# Design review: a minibinder against the ACT domain of Pseudomonas aeruginosa bifunctional chorismate mutase/prephenate dehydratase

Target sequence: SIIVSMRNKPGALHELLVPFHNNGIDLTRIETRPSRSGKWTYVFFIDFVGHHKEPLIKDVLEKIGQEAVALKVLGSYP

Starting binder sequence: NSLPVYVAERNKNYVKLRVELSYEKNGEEKFLEMTLEFEPNISDEEREIIASRAEVVVDIFTGDKELAKKARSEVLRIIRNQ

Structure prediction before any mutation:
């Protein structure tokens, strides 16, 4: 699972999800919440299939982290 | 493909809509649960943004533009009744 904060701009969610889709990484859960600290950011909770230490998933998370306001990795299940 | 959309939780502080997407990918059945949390008295602009997120998710993972539009319409219909 990861928690991602993104700026509230057109296409932000699309940009977040495309790397998962393009690399064949299945998602099992997406939750969106408004950020309490800023009206212009949103928080996304994403559960994916795979381990965050796998090279493919590491590459995807790195790309997301470059564009996100904040990224936190909570853990993975086998 | 299956796409239930419903209110999962509601109180004075927030509403949680659940969008459940069941779809087939390469002959395998997949399931994606989406939860959209928002405050009850949001603007029409924010309602459209929330609904568009459901459309984006369904479009990306299924490639089915009509199902994605249905997701958006169902989310909007439910949000406007809150």
């Amino acid at each position: 699972s990861i928690i991602v904060s993104m700026r509230n701009k057109p296409g932000a969610l699309h940009e977040l999800l495309v790397p998962f889709h393009n690399n064949g990484i299945d998602l099992t859960r997406i939750e969106t919440r408004p950020s309490r600290s800023g009206k212009w950011t949103y928080v996304f909770f994403i559960d994916f299939v795979g381990h965050h230490k796998e090279p493919l998933i590491k590459d995807v998370l790195e790309k997301i982290g470059q564009e996100a306001v904040a990224l936190k990795v909570l853990g993975s299940y086998p | 493909n299956s796409l239930p959309v419903y209110v999962a939780e509601r109180n004075k502080n927030y509403v949680k809509l659940r969008v459940e997407l069941s779809y087939e990918k390469n002959g395998e059945e997949k399931f994606l649960e989406m939860t959209l949390e928002f405050e009850p008295n949001i603007s029409d602009e924010e309602r459209e943004i929330i609904a568009s997120r459901a459309e984006v998710v369904v479009d990306i993972f299924t490639g089915d533009k009509e199902l994605a539009k249905k997701a958006r319409s169902e989310v909007l219909r439910i949000i406007r009744n809150q």

All structures and binding outcomes described here were computed, not measured.

## Round 1

Changing binder Leu32 to His, Leu36 to Asn and Glu37 to Gln made predicted binding far inferior to that of the starting design, which remained the running best. Leu32 had rested against target Leu27 through Ile30, whereas His32 only hydrogen-bonded to the Leu27 backbone. Asn36 added a hydrogen bond to target Thr32, and Gln37 lost a salt bridge to target Arg33. The new hydrogen bonds apparently could not repay the lost contacts.

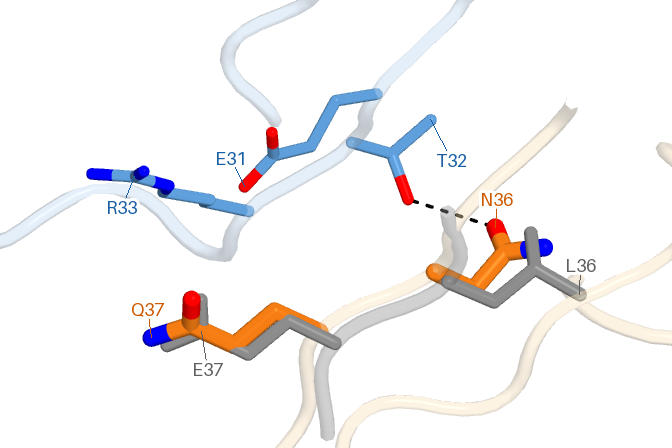
Binder Glu37 to Gln and Leu36 to Asn, with old side chains gray, new ones orange, and target Glu31, Thr32 and Arg33 blue. In every panel, a dashed line is a polar contact in that particular model; the text counts only contacts that most of the models share.

## Round 2

With Phe31 to His and Val56 to Thr in place, the binder was predicted to match the running best, and neither was kept. Binder position 31 still only grazed target Leu27 and Thr28, while threonine, similar in shape to valine, preserved the contact with target His14.

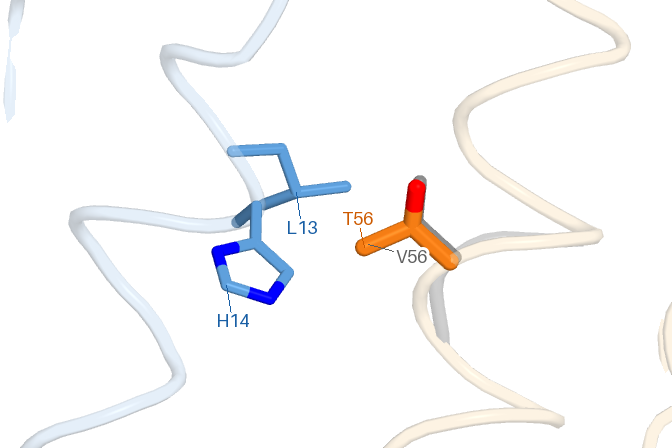
Binder Val56 to Thr beside target Leu13 and His14.

## Round 3

Taken together, binder Lys25 to Gly and Glu37 to Gly disfavored modelled binding and were dropped. Their respective salt bridges to target Asp26 and Arg33 disappeared, although Gly37 kept its backbone hydrogen bond to target Thr32. Besides removing side-chain contacts, flexible glycines may have loosened the binder's strands.

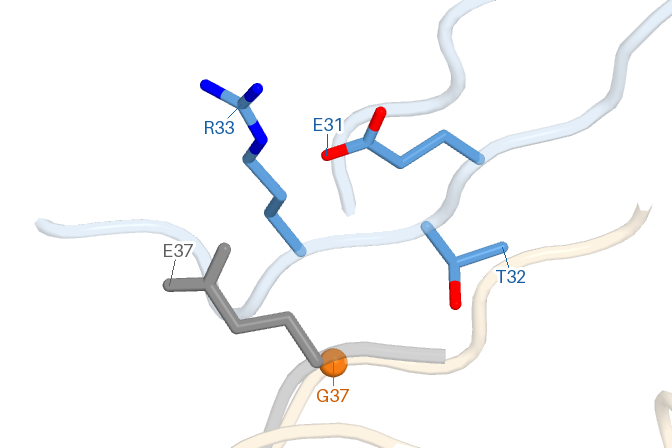
Binder Glu37 to Gly with target Glu31, Thr32 and Arg33.

## Round 4

Upon changing binder Lys16 to Glu, Leu32 to Met and Glu33 to Leu, the complex was predicted to form less readily, so the running best stood. Glu16 removed a positive charge near target Arg33 but found no stable partner. Leu33 preserved backbone pairing with target Thr28 and Ile30. Met32 lost leucine's contact with target Arg29, one possible source of the decline.

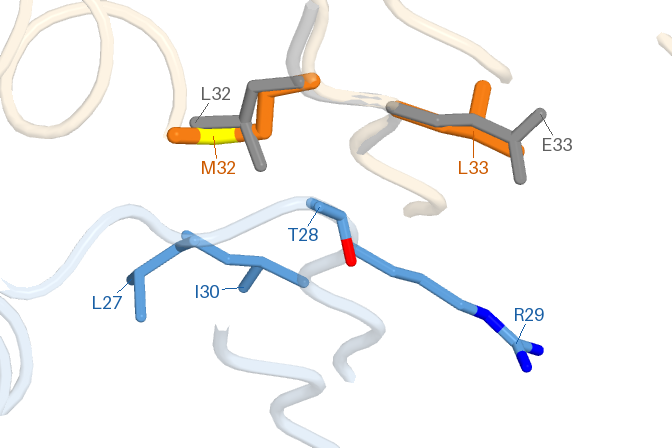
Binder Leu32 to Met and Glu33 to Leu along target Leu27 through Ile30.

## Round 5

In the binder variant with Phe31 to Tyr, Glu33 to Gln and Arg53 to Tyr, computed binding was about as strong as in the running best, which was retained. The first two substitutions left their contacts unchanged. Tyr53 kept arginine's packing against target Leu13 and Tyr42, reached target Phe44 and hydrogen-bonded to target Asn8, yet the set brought no net gain.

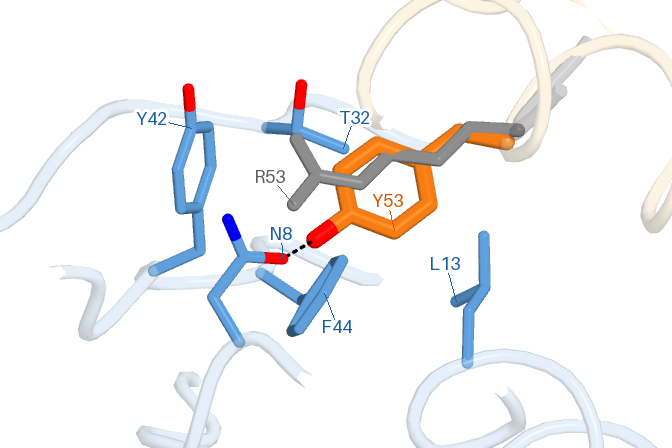
Binder Arg53 to Tyr among target Asn8, Leu13, Thr32, Tyr42 and Phe44.

## Round 6

In terms of predicted binding, Glu37 to Arg and Arg53 to Ser left the binder on par with the running best and were not adopted. Arg37 still lay against target Arg33, with like charges replacing the salt bridge. Ser53 lost target Tyr42 and only brushed Leu13. New packing of binder Val56 on target Leu13, and binder Phe61 on target His21, may have compensated.

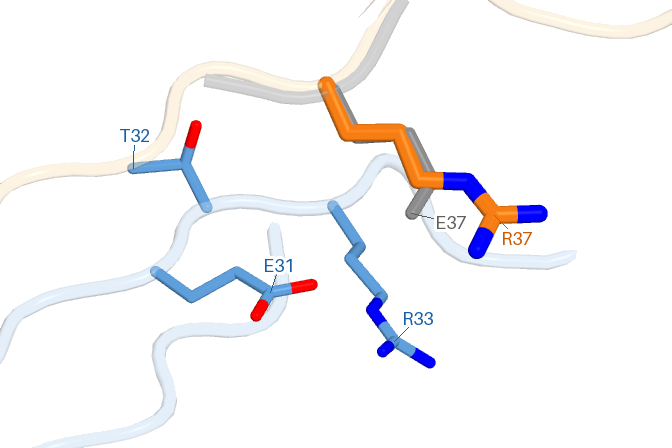
Binder Glu37 to Arg near target Glu31, Thr32 and Arg33.

## Round 7

With Lys30 to Asn, Leu32 to Trp and Ile60 to Thr in place, the binder was predicted to fall far short of the running best and was discarded. It could not be placed reliably on the target, so its new contacts were unknown. Bulky tryptophan may have crowded the paired strands, while the other substitutions endangered a salt bridge to target Asp26 and packing against target His14, Leu17 and His21.

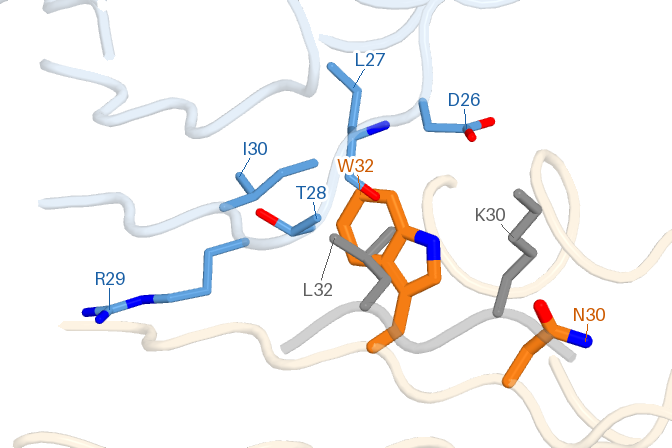
Binder Leu32 to Trp and Lys30 to Asn with target Asp26 through Ile30.

## Round 8

As a set, binder Leu32 to Ser, Glu33 to Asp and Glu37 to Gln disfavored computed binding and were not kept. Ser32 hydrogen-bonded to the backbone of target Leu27 but packed only against Thr28. Asp33 maintained the strand pairing, and Gln37 gave up the salt bridge to target Arg33. A small polar side chain probably covered the target strand less well than leucine.

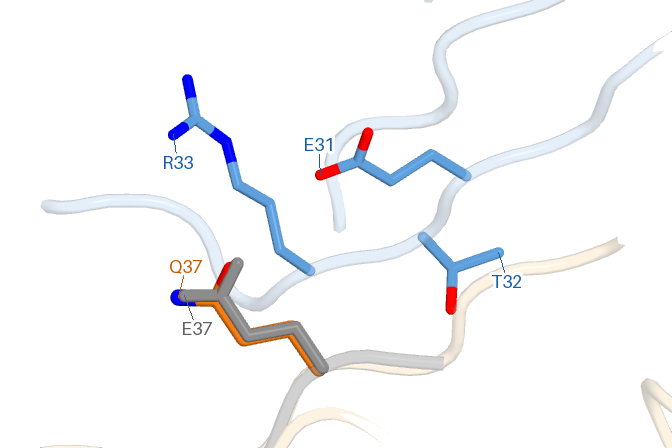
Binder Glu37 to Gln beside target Glu31, Thr32 and Arg33.

## Round 9

Upon changing Ile49 to Met and Arg53 to His in the binder's first helix, the complex was predicted to form more readily, and this became the running best. Met49 reached target Tyr42, where isoleucine had made no lasting contact. His53 kept target Leu13 and Tyr42 and added Phe44. Binder Leu36 and Val56 also settled against target Thr32 and Leu13, respectively. Fuller nonpolar packing may have helped, although similar contacts with Tyr53 had brought no gain in round 5.

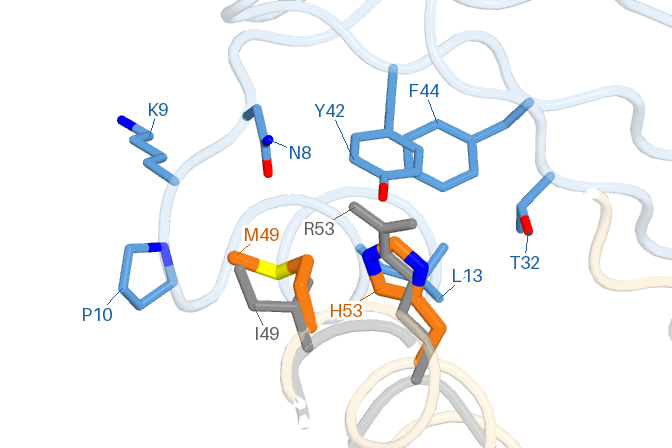
Binder Arg53 to His and Ile49 to Met among target residues including Leu13, Tyr42 and Phe44.

## Round 10

In the binder variant with Leu32 to Phe and Met49 to Val, modelled binding was weaker than in the running best, which stood. Phe32 touched the same residues as leucine, and Val49 met target Asn8 as well as Tyr42. However, packing was lost between binder Lys30 and target Asp26, and between binder Val57 and target Ile30, perhaps because the ring displaced its neighbors.

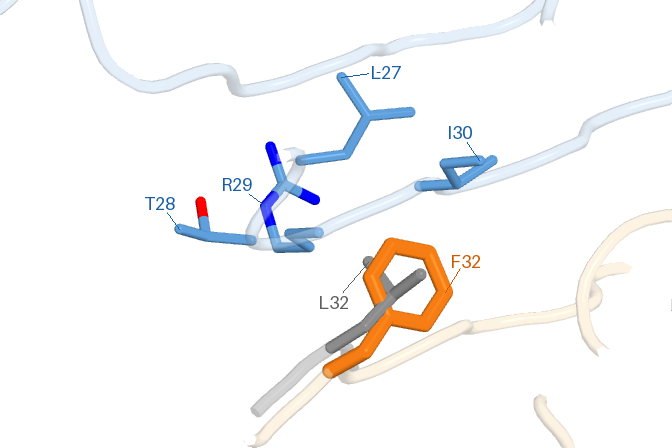
Binder Leu32 to Phe against target Leu27 through Ile30.

## Round 11

For predicted binding, Arg10 to Lys, Lys30 to Arg and Val56 to Thr put the binder level with the running best, and none was carried forward. Binder position 10 stayed clear of the target, Arg30 conserved the salt bridge to target Asp26, and Thr56 retained target Leu13 and His14, as suited such conservative substitutions.

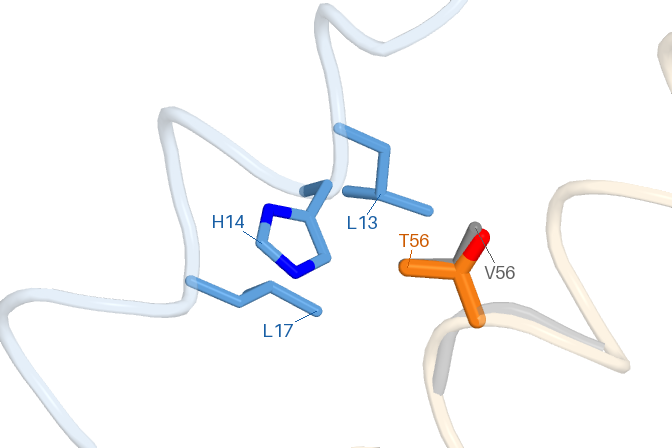
Binder Val56 to Thr with target Leu13, His14 and Leu17.

## Round 12

With Glu33 to Arg, Thr35 to Ser and Glu37 to Gln in place, the binder was expected to match the running best and did not replace it. Gln37 exchanged the salt bridge to target Arg33 for a hydrogen bond, and binder Lys16 paired with target Glu31. All three substituted positions kept their backbone hydrogen bonds, which probably explained the tolerance.

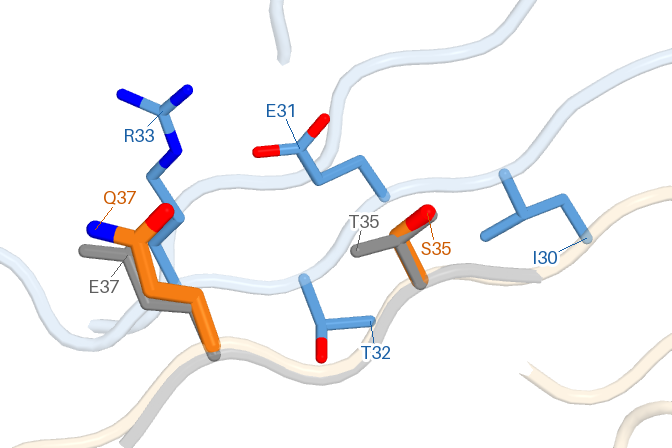
Binder Glu37 to Gln and Thr35 to Ser along target Ile30 through Arg33.

## Round 13

Taken together, binder Lys30 to Arg, Met34 to Leu and Glu37 to Arg favored predicted binding and gave a new running best. Leu34 packed against target Ile30, which methionine had only skimmed, and Arg30 held the salt bridge to target Asp26. Arg37 traded its salt bridge with target Arg33 for a like-charge contact, while binder Lys16 bridged to target Glu31. Both arginines had appeared in neutral rounds, making Leu34 a plausible contributor, though it was never tested alone.

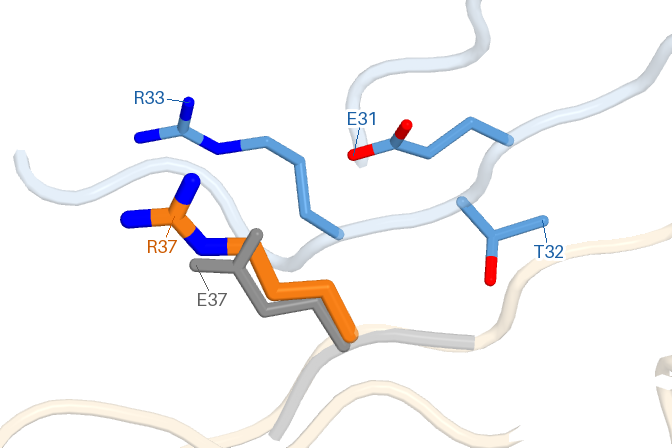
Binder Glu37 to Arg with target Glu31, Thr32 and Arg33.

## Round 14

Upon changing binder Glu45 to Arg and Ser52 to Arg, the modelled complex formed about as readily, and the running best stayed. Neither helix position engaged the target steadily before or after. The salt bridge from binder Lys16 to target Glu31 disappeared without evident cost.

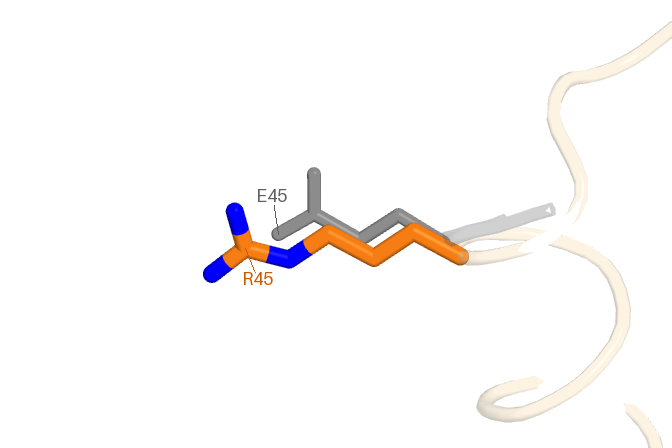
Binder Glu45 to Arg, with no target residue near enough to draw.

## Round 15

In the binder variant with Tyr23 to Arg, Phe31 to Thr and Arg37 to Gln, predicted binding was weaker than in the running best, so it was set aside. Binder positions 23 and 31 still had little or no target contact, and Gln37 hydrogen-bonded to target Glu31. Binder Lys16 lost its bridge to that glutamate, and binder Lys25 let go of target Gly24 and Asp26. Removing the aromatic side chains may have unsettled the binder's sheet.

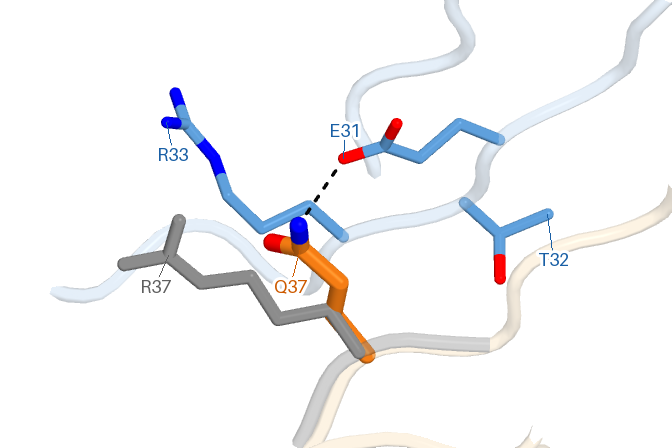
Binder Arg37 to Gln near target Glu31, Thr32 and Arg33.

## Round 16

In terms of computed binding, Lys16 to Arg and Leu36 to Val made the binder inferior to the running best, and both were dropped. Arg16 kept the salt bridge to target Glu31 but approached the like charge of target Arg33. The shorter Val36 scarcely reached target Thr32, where leucine had packed. Either change could have been responsible.

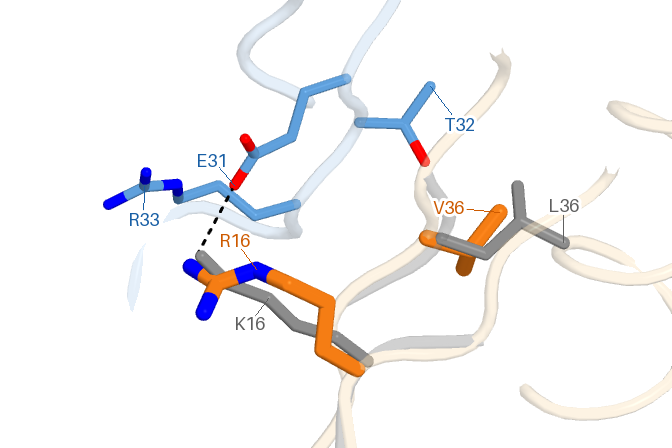
Binder Lys16 to Arg and Leu36 to Val beside target Glu31, Thr32 and Arg33.

## Round 17

As a pair, binder Ser52 to Arg and Lys65 to Val were predicted to be binding-neutral and were not kept. Both helix positions remained without stable target contacts. Binder Lys16 again lost its bridge to target Glu31, suggesting that this pairing was dispensable.

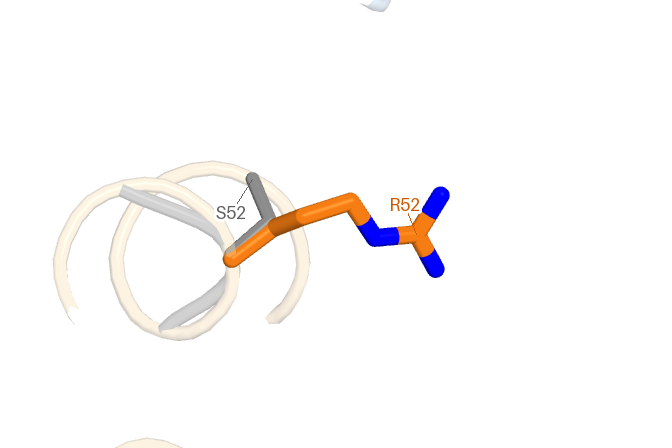
Binder Ser52 to Arg, with no target residue within drawing range.

## The best design and what the predictions favored

The best design came from round 13 and was predicted to outbind the start. It carried Lys30 to Arg, Met34 to Leu, Glu37 to Arg, Ile49 to Met and Arg53 to His.

Final binder sequence: NSLPVYVAERNKNYVKLRVELSYEKNGEERFLELTLRFEPNISDEEREMIASHAEVVVDIFTGDKELAKKARSEVLRIIRNQ

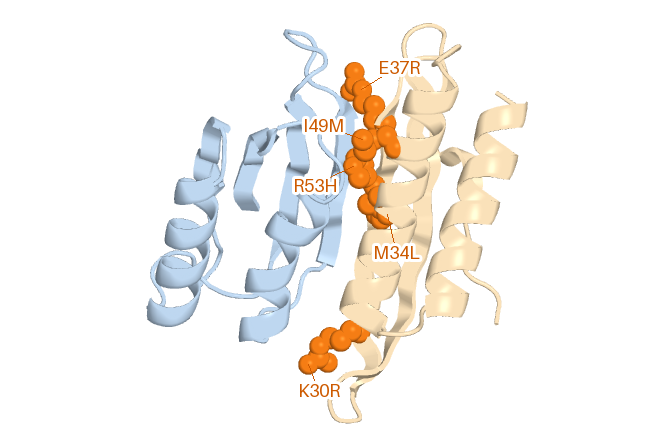
The final complex, with the target pale blue, the binder pale orange and side chains that differ from the start as orange spheres.

Substitutions always came in groups, so preferences at single positions remained inferences. The predictions favored a binder strand pairing with target Thr28, Ile30 and Thr32 through the backbone of positions 33, 35 and 37, where polar side chains could vary. Between these, they favored leucines: binder Leu32 across target Leu27 through Ile30, Leu34 on target Ile30, and Leu36 on target Thr32. Positive side chains at binder positions 25 and 30 complemented target Asp26.

On the binder's helix, the predictions favored His53 against target Leu13, Tyr42 and Phe44, together with binder Met49, whose own contact came and went. Nonpolar binder Val56, Val57, Ile60 and Phe61 covered the target's helix and nearby Leu27 and Ile30, with threonine tolerated at binder position 56.

The predictions argued most consistently against replacing binder Leu32, since every variant that did so fared worse. They also disfavored combinations that put glycine in the binder's strands, shortened its Leu36, made its Ile60 polar, or stripped the aromatic rings from both its Tyr23 and Phe31.